Client: A methionine on a strand of my target, the YcgL domain-containing protein Psyc_0800 from Psychrobacter arcticus, lies against aromatic rings of my antibody Fv.

The target is: MHCDIYKFLKHDDMYIYIARPDYPNDTDEIKDWLGVLPKDFRAGLGRSKFVMHLDLATTPALARVDKEEVLAKLASQGYFVQLPPQDVMRRQAELHARESQDSIYNT

The starting design is: VH: QVQLVQSGAEVKKPGASVKVSCKASGYIFSDTTINWMRQAPGQGLEWMGWIFIELVITTYADKFQGRVTFTLDTSISTAYMELSRLRSDDTAVYYCARMPLEGRYRFVADIWGQGTLVTVSS VL: DVVMTQSPLSLPVTLGQPASISCRSSQSLLNKDGKNLLHWYLQKPGQSPQLLIYEASNRFSGVPDRFSGSGSGTDFTLKISRVEAEDVGVYYCMQTLGSLHTFGQGTKLEIK

This is the structural model for those sequences.
Amino acid sequence: MHCDIYKFLKHDDMYIYIARPDYPNDTDEIKDWLGVLPKDFRAGLGRSKFVMHLDLATTPALARVDKEEVLAKLASQGYFVQLPPQDVMRRQAELHARESQDSIYNT
Amino acid sequence: QVQLVQSGAEVKKPGASVKVSCKASGYIFSDTTINWMRQAPGQGLEWMGWIFIELVITTYADKFQGRVTFTLDTSISTAYMELSRLRSDDTAVYYCARMPLEGRYRFVADIWGQGTLVTVSS
Amino acid sequence: DVVMTQSPLSLPVTLGQPASISCRSSQSLLNKDGKNLLHWYLQKPGQSPQLLIYEASNRFSGVPDRFSGSGSGTDFTLKISRVEAEDVGVYYCMQTLGSLHTFGQGTKLEIK
């Protein structure tokens, strides 16, 4: 699975992976690569910055996130949100299970 | 001012492992990747993989999957490449190079280490 | 993987004459920002590779203007307008598109 990693100016240590299922055939396309994100979630992120392209088949493990979870989310929804380490200390409020997209910055 | 300094030459027997260090100075280490290459005597350059320092994400060329590991010690701005189960055809000069992820030289290996000769012989 | 093919692999040249080196990729190297992620390096005898041209056509700092790069997509050319003795070595193209990088086989430039 190929993907692109983005960061956002206002959100230190948060990264978003965007699926590239048609790579490399989409390399010269001009499109809204962040358009797969839920509209309200994206509106809260502000300016984005492309970090890198990644082929997860050649990455044996990810240091801060479960690679299998990343692959599953890229396949099912086209994106994965890697939260800042500080958000791990956020209580699992049980809210616990808010839907993953809506609860990314729930503090 | 910007430089990468690698560890010294090594002589190994087949089946052993080698760990080459690459110490960065003169720039912000975490804002880049380190790429690793090798060059066998009289042969061309071969890309082995890279490590993105900030996220500690590694990518390995298929040929080296399962034998190579990239690691970091960010407290001393140093990257490491370890190659295991060495064979005589692993005899090469090993290079590290930085690749910025921002600015004019984004995605360009602009600064290279001096190289480390690893000799694998029985 | 992206395969990079250089030609010629051996390039004997008379001092003061032009030289041209070709690099072809198995797929387009044009990224989503419209930049060709193809770079040229010179490895002089006994030295580490040094960057000459980045993004197909941009000279790196300190590189003489007799070096030029051109091309887009899959076909790229490095030209030396007048070869000097210090230009001897092996020239490599490198692609950095995506997460996997590859080099061409190298072109050995020699003075004949």

Consultant: That is M52, covered by HC W50 and HC F52. HC and LC mark the binder's heavy and light chains; unprefixed residues are the target's. Numbering runs sequentially along each chain. Every structure and binding outcome here is computed, not measured.

Client: HC T58, in CDR-H2, makes a backbone hydrogen bond with target T59. Does HC T58D hold the target more firmly?

Consultant: No, about as firmly, by prediction. Aspartate keeps that bond and rests against P60, to no evident benefit. The start remains the working design.

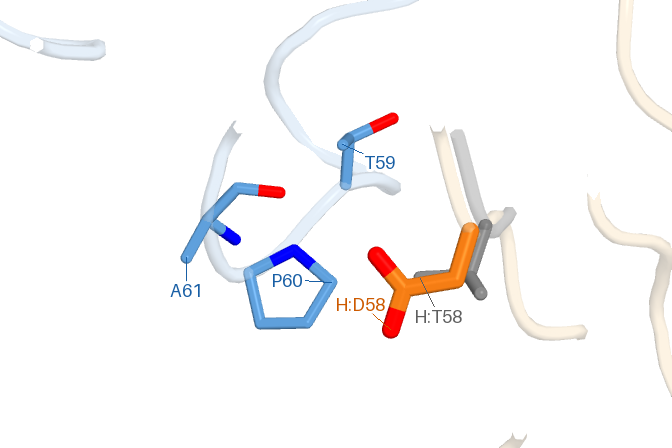
HC T58D beside T59, P60 and A61, with the old side chain gray, the new one orange and target residues blue. Dashes in these pictures mark polar contacts in a single prediction; only those that persist from model to model count as bonds in the text.

Client: LC N31, in CDR-L1, has no lasting target contact. Does the LC N31Y variant outperform the working design?

Consultant: No, it is predicted to underperform. No reliable binding arrangement emerges, so crowding by the large ring is only a guess.

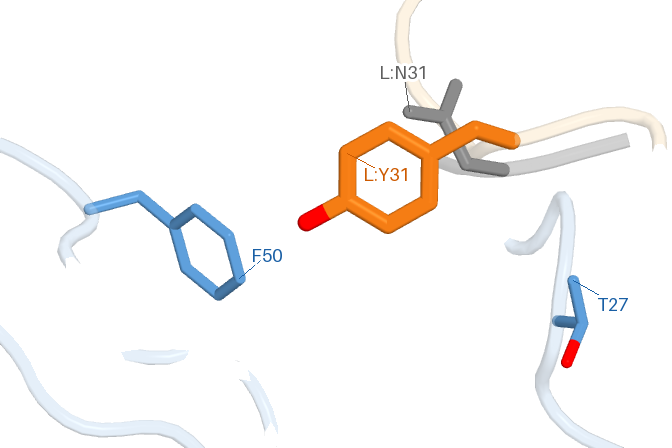
LC N31Y with target T27 and F50.

Client: LC G98, in CDR-L3, grazes Y23 and H53. Is LC G98L a gain or a loss?

Consultant: A large predicted loss, with no trustworthy placement on the target. The loop may need glycine's small size or backbone freedom.

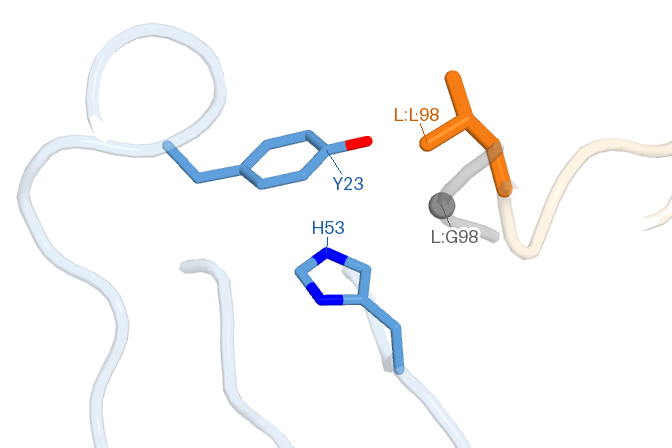
LC G98L with target Y23 and H53.

Client: HC A109, in CDR-H3, makes no regular contact. True or false: HC A109I weakens binding.

Consultant: False, predicted binding strengthens, and this becomes the working design. Isoleucine makes no regular contact either; perhaps its branched hydrophobic side chain steadies the loop.

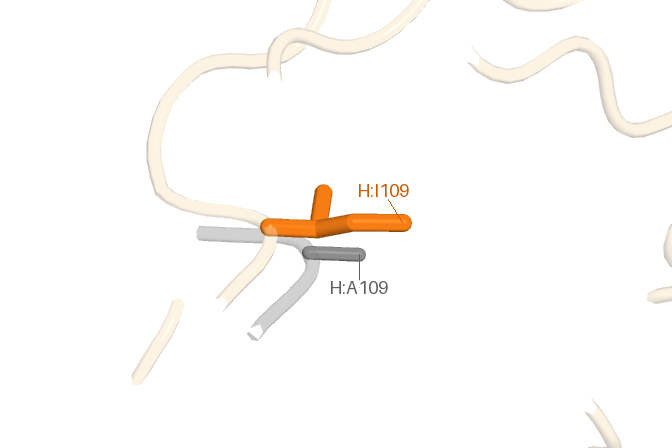
HC A109I, with no target residue near enough to draw.

Client: Back at HC T58, with its backbone bond to target T59, does HC T58L give a firmer hold?

Consultant: No, the modelled hold is similar. Leucine loses the bond and only skims target T58 through A61, while packing appears elsewhere, including HC F107 against M52. These changes may cancel.

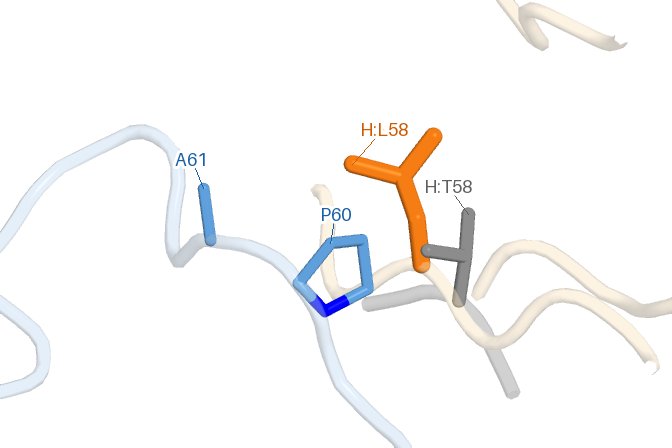
HC T58L with target P60 and A61.

Client: HC F107, in CDR-H3, lies against F50 and V51. Does HC F107M outperform the working design?

Consultant: No, it underperforms in the prediction. Methionine merely brushes V51, and HC W50 leaves L54. Lost ring packing may contribute, but so may the surrounding rearrangement.

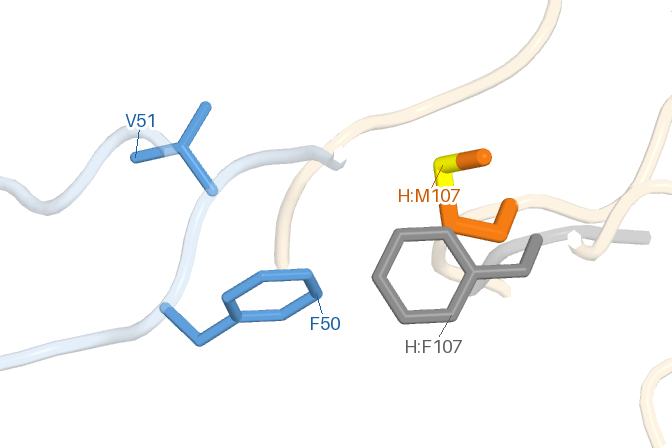
HC F107M with target F50 and V51.

Client: HC E54, in CDR-H2, sits near D13, another negative charge. Is HC E54Q a gain or a loss?

Consultant: Seemingly a slight loss, as computed. Glutamine removes the repulsion, hydrogen-bonds to D13 and adds a backbone bond with R64. Those attractive contacts don't explain the result.

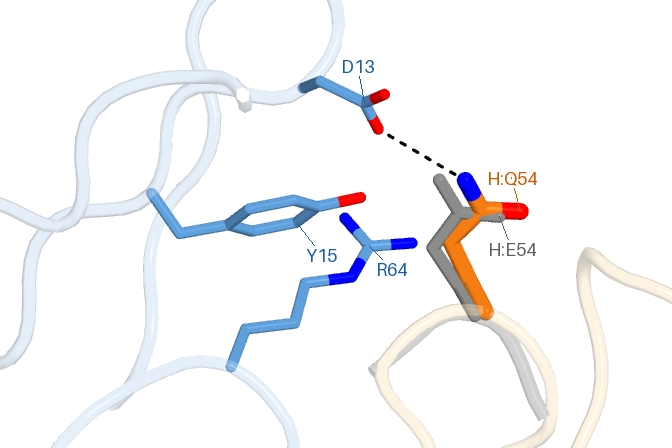
HC E54Q with target D13, Y15 and R64.

Client: Its neighbour HC I53 has no persistent contact. True or false: HC I53P makes a weaker binder.

Consultant: False, it is predicted to be stronger, and the working design takes it on. Proline also stays off the target, but HC L55 now meets I5, and LC S99 engages D55 and the H53 backbone. Proline's restricted backbone may hold CDR-H2 in a useful shape.

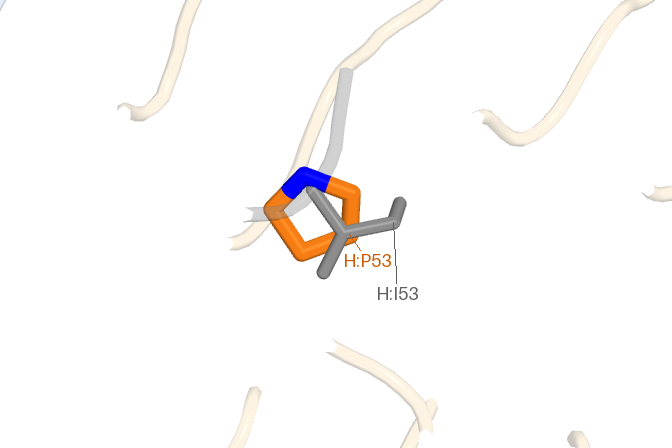
HC I53P, with no target residue within drawing range.

Client: HC V56 in CDR-H2 rests on A63, and LC Q27 in CDR-L1 on P24. Does HC V56W + LC Q27L bind more firmly?

Consultant: No, predicted binding is level. Both keep their partners, while LC S99 loses its recent gains. The added hydrophobic surface apparently finds little more to cover.

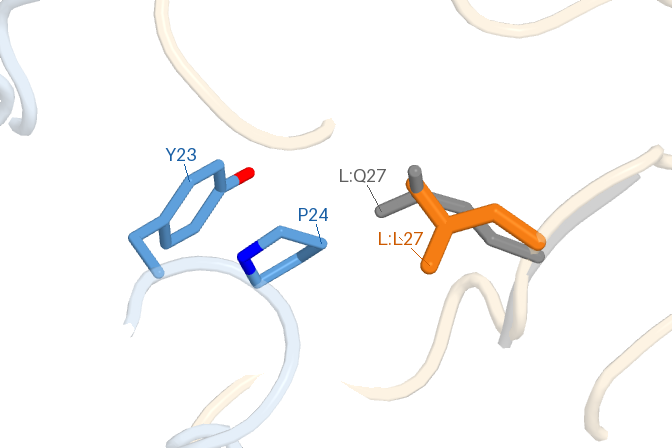
LC Q27L with target Y23 and P24.

Client: HC T33, in CDR-H1, just reaches M52. Does HC T33I outperform the working design?

Consultant: No, it is predicted to do far worse. Isoleucine does press against M52, but LC K32 loses its packing with F50, and LC S99 its bond to H53. Extra bulk here may push the light chain out of position.

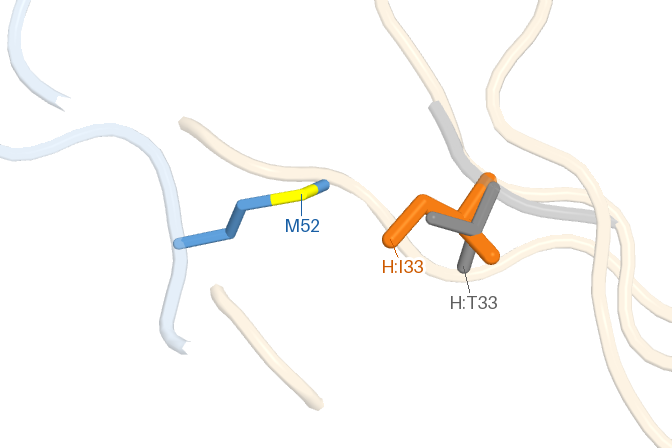
HC T33I with target M52.

Client: LC S99, in CDR-L3, hydrogen-bonds to the backbone of H53 and D55 and nestles against L54 and D55. Is LC S99N a gain or a loss?

Consultant: A predicted loss. Asparagine keeps the packing and the D55 bond, but trades the H53 bond for one to target T58. Serine's short hydroxyl probably fits this strand better.

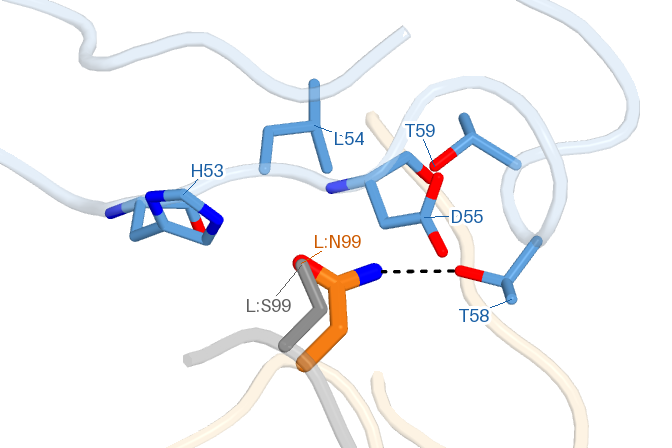
LC S99N with target H53, L54, D55, T58 and T59.

Client: Take the same serine, bonded to that strand. True or false: LC S99Y weakens binding.

Consultant: True, as modelled. Tyrosine lies against H2, Y23, H53 and D55 without the backbone bonds. The binder shifts, and LC K32 loses its salt bridge to D4. This again suggests a place for a small polar group.

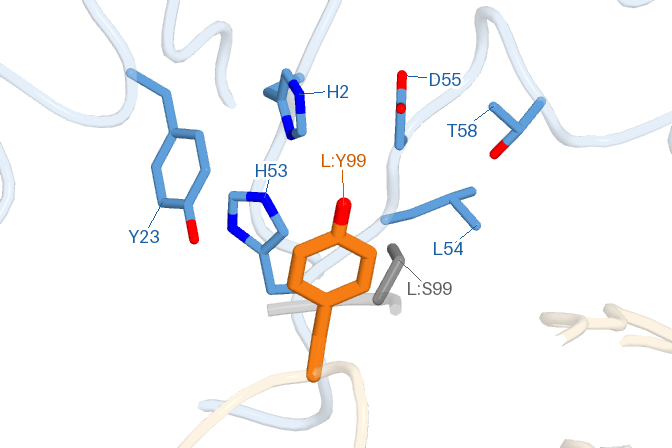
LC S99Y with target H2, Y23, H53, L54, D55 and T58.

Client: LC L37, in CDR-L1, has no settled contact. Does LC L37M tighten the hold?

Consultant: No, the computed hold is much the same. Methionine stays off the target too. HC R106 and LC S99 lose bonds to the F50 and H53 backbone, respectively, without evident cost.

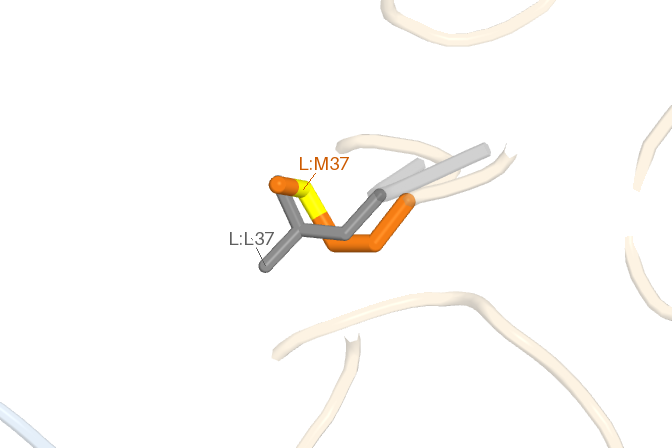
LC L37M, with no target residue close enough to show.

Client: HC F107G + LC L37Q changes that leucine along with the ring resting on F50. Does it outperform the working design?

Consultant: No, they are predicted to perform alike. Neither new residue holds the target. The ring thus seems dispensable in this setting, so its absence alone may not explain the HC F107M result.

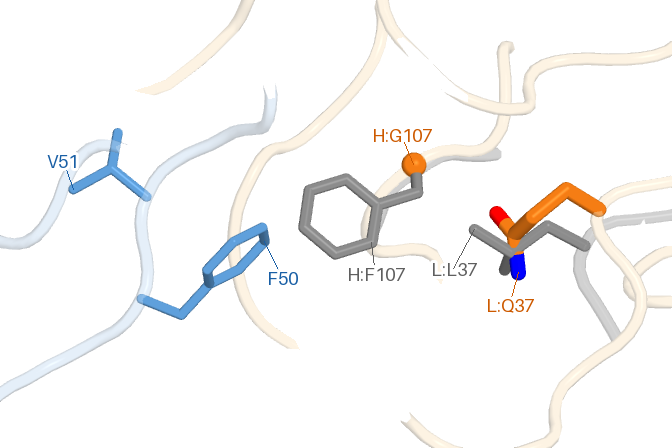
HC F107G + LC L37Q with target F50 and V51.

Client: HC M99, in CDR-H3, lacks a stable contact, and LC N31 now brushes T27. Is HC M99L + LC N31D a gain or a loss?

Consultant: A predicted gain, and both enter the working design. Leucine remains off the target and aspartate still only brushes T27. Better internal packing or electrostatics might be responsible, but neither replacement can be credited alone.

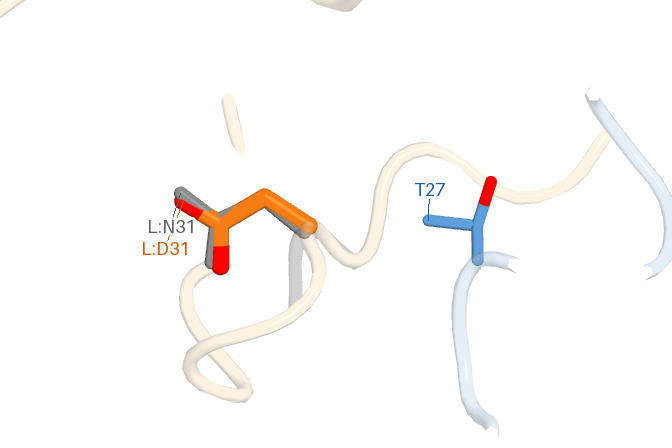
LC N31D with target T27.

Client: LC K32, in CDR-L1, forms a salt bridge with D4, hydrogen-bonds to Y6 and leans on W33 and F50, though close to positive R20. True or false: LC K32S weakens binding.

Consultant: False; predicted binding barely shifts. Serine meets D28 and bonds backbone to backbone with T27, while the heavy chain gains contacts with target Q101 and Y105. Those, and relief from R20, may offset the losses.

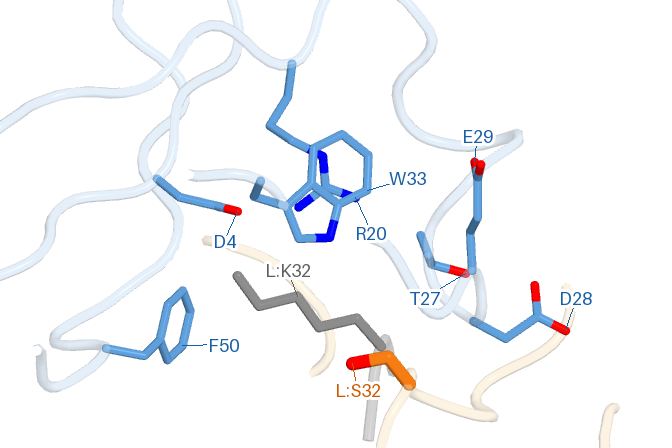
LC K32S with target D4, R20, T27, D28, W33 and F50.

Client: HC D31, in CDR-H1, has no consistent contact, while HC F107 sits on F50. Does HC D31E + HC F107G bind more firmly?

Consultant: No, just as firmly, by prediction. Neither new residue engages the target, and HC R106 loses its F50 bond. Glycine is tolerated again, though again alongside another replacement.

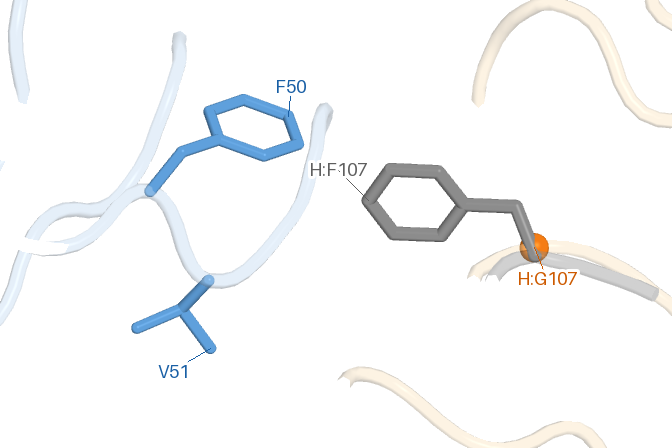
HC F107G with target F50 and V51.

Client: HC E54, still near D13, now forms a salt bridge with K7 and both bonds to and rests on Y15. HC T58 retains its backbone bond to target T59. Does HC E54G + HC T58M outperform the working design?

Consultant: No, it is computed to underperform. Glycine has only a backbone bond with R64, methionine skims target T59 through A61, and HC Y60 loses its bond to target T58. Earlier variants make the missing glutamate the likelier cause, but this pair doesn't isolate it.

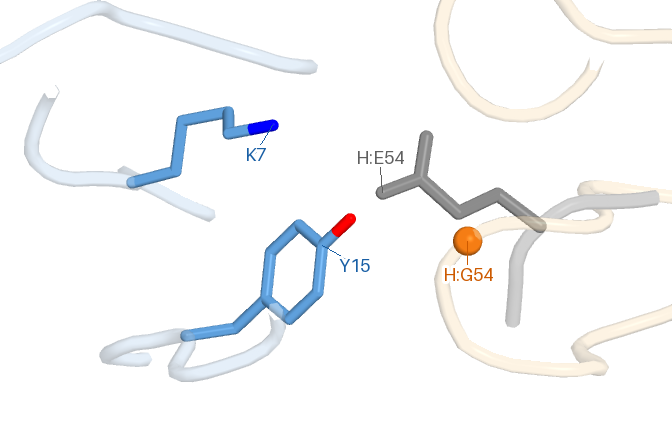
HC E54G with target K7 and Y15.

Client: HC L101, in CDR-H3, covers M52, and LC K32 holds D4, Y6, W33 and F50. Is HC L101E + LC K32P a gain or a loss?

Consultant: A large predicted loss, with no dependable bound structure. A charge beside hydrophobic M52 could be costly, and proline could distort CDR-L1. Either or both may be responsible.

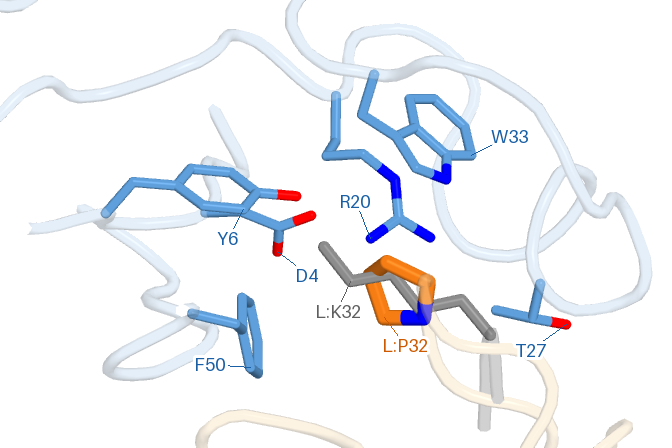
LC K32P with target D4, Y6, R20, T27, W33 and F50.

Client: Which design comes out best overall?

Consultant: The one carrying HC I53P + HC M99L + HC A109I + LC N31D. It is predicted to bind far better than the start, with moderate confidence in its interface.

Its sequence is: VH: QVQLVQSGAEVKKPGASVKVSCKASGYIFSDTTINWMRQAPGQGLEWMGWIFPELVITTYADKFQGRVTFTLDTSISTAYMELSRLRSDDTAVYYCARLPLEGRYRFVIDIWGQGTLVTVSS VL: DVVMTQSPLSLPVTLGQPASISCRSSQSLLDKDGKNLLHWYLQKPGQSPQLLIYEASNRFSGVPDRFSGSGSGTDFTLKISRVEAEDVGVYYCMQTLGSLHTFGQGTKLEIK

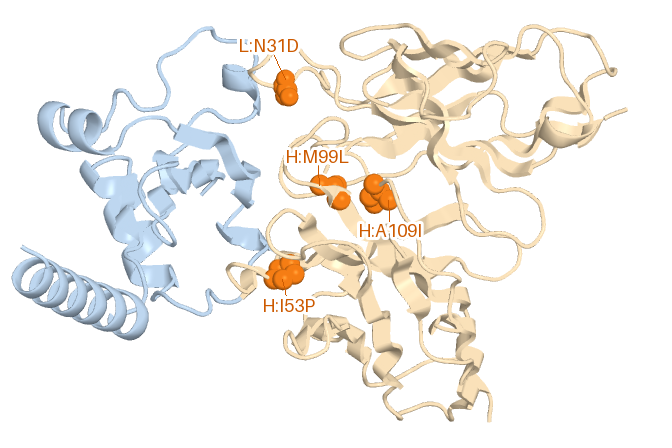
The whole final complex, with the target pale blue, the binder pale orange and side chains that differ from the start as orange spheres.

Client: What does this target want from a binder?

Consultant: The predictions favor hydrophobic cover over V51, M52 and L54, supplied by aromatic HC W50 and HC F52 and aliphatic HC I57 and HC L101, with HC L55 against I5 and Y15. Polar contacts surround that patch. Small LC S99 bonds to the H53 and D55 backbone, HC E54 pairs with K7 despite nearby D13, HC E102 pairs with K49, and HC T58 through HC Y60 run along target T58 through P60.

The predicted gains all come from replacements with little or no target contact, possibly through loop support, so keep HC P53, HC I109 and the pair HC L99 and LC D31. HC T58 tolerates aspartate or leucine, and LC K32 serine, without improvement.

The predictions argue against added bulk at HC T33, LC G98 and LC S99, tyrosine at LC position 31, methionine at HC F107, removing the charge of HC E54, and combining HC L101E with LC K32P. An extra contact seems worth little if it displaces those already in place.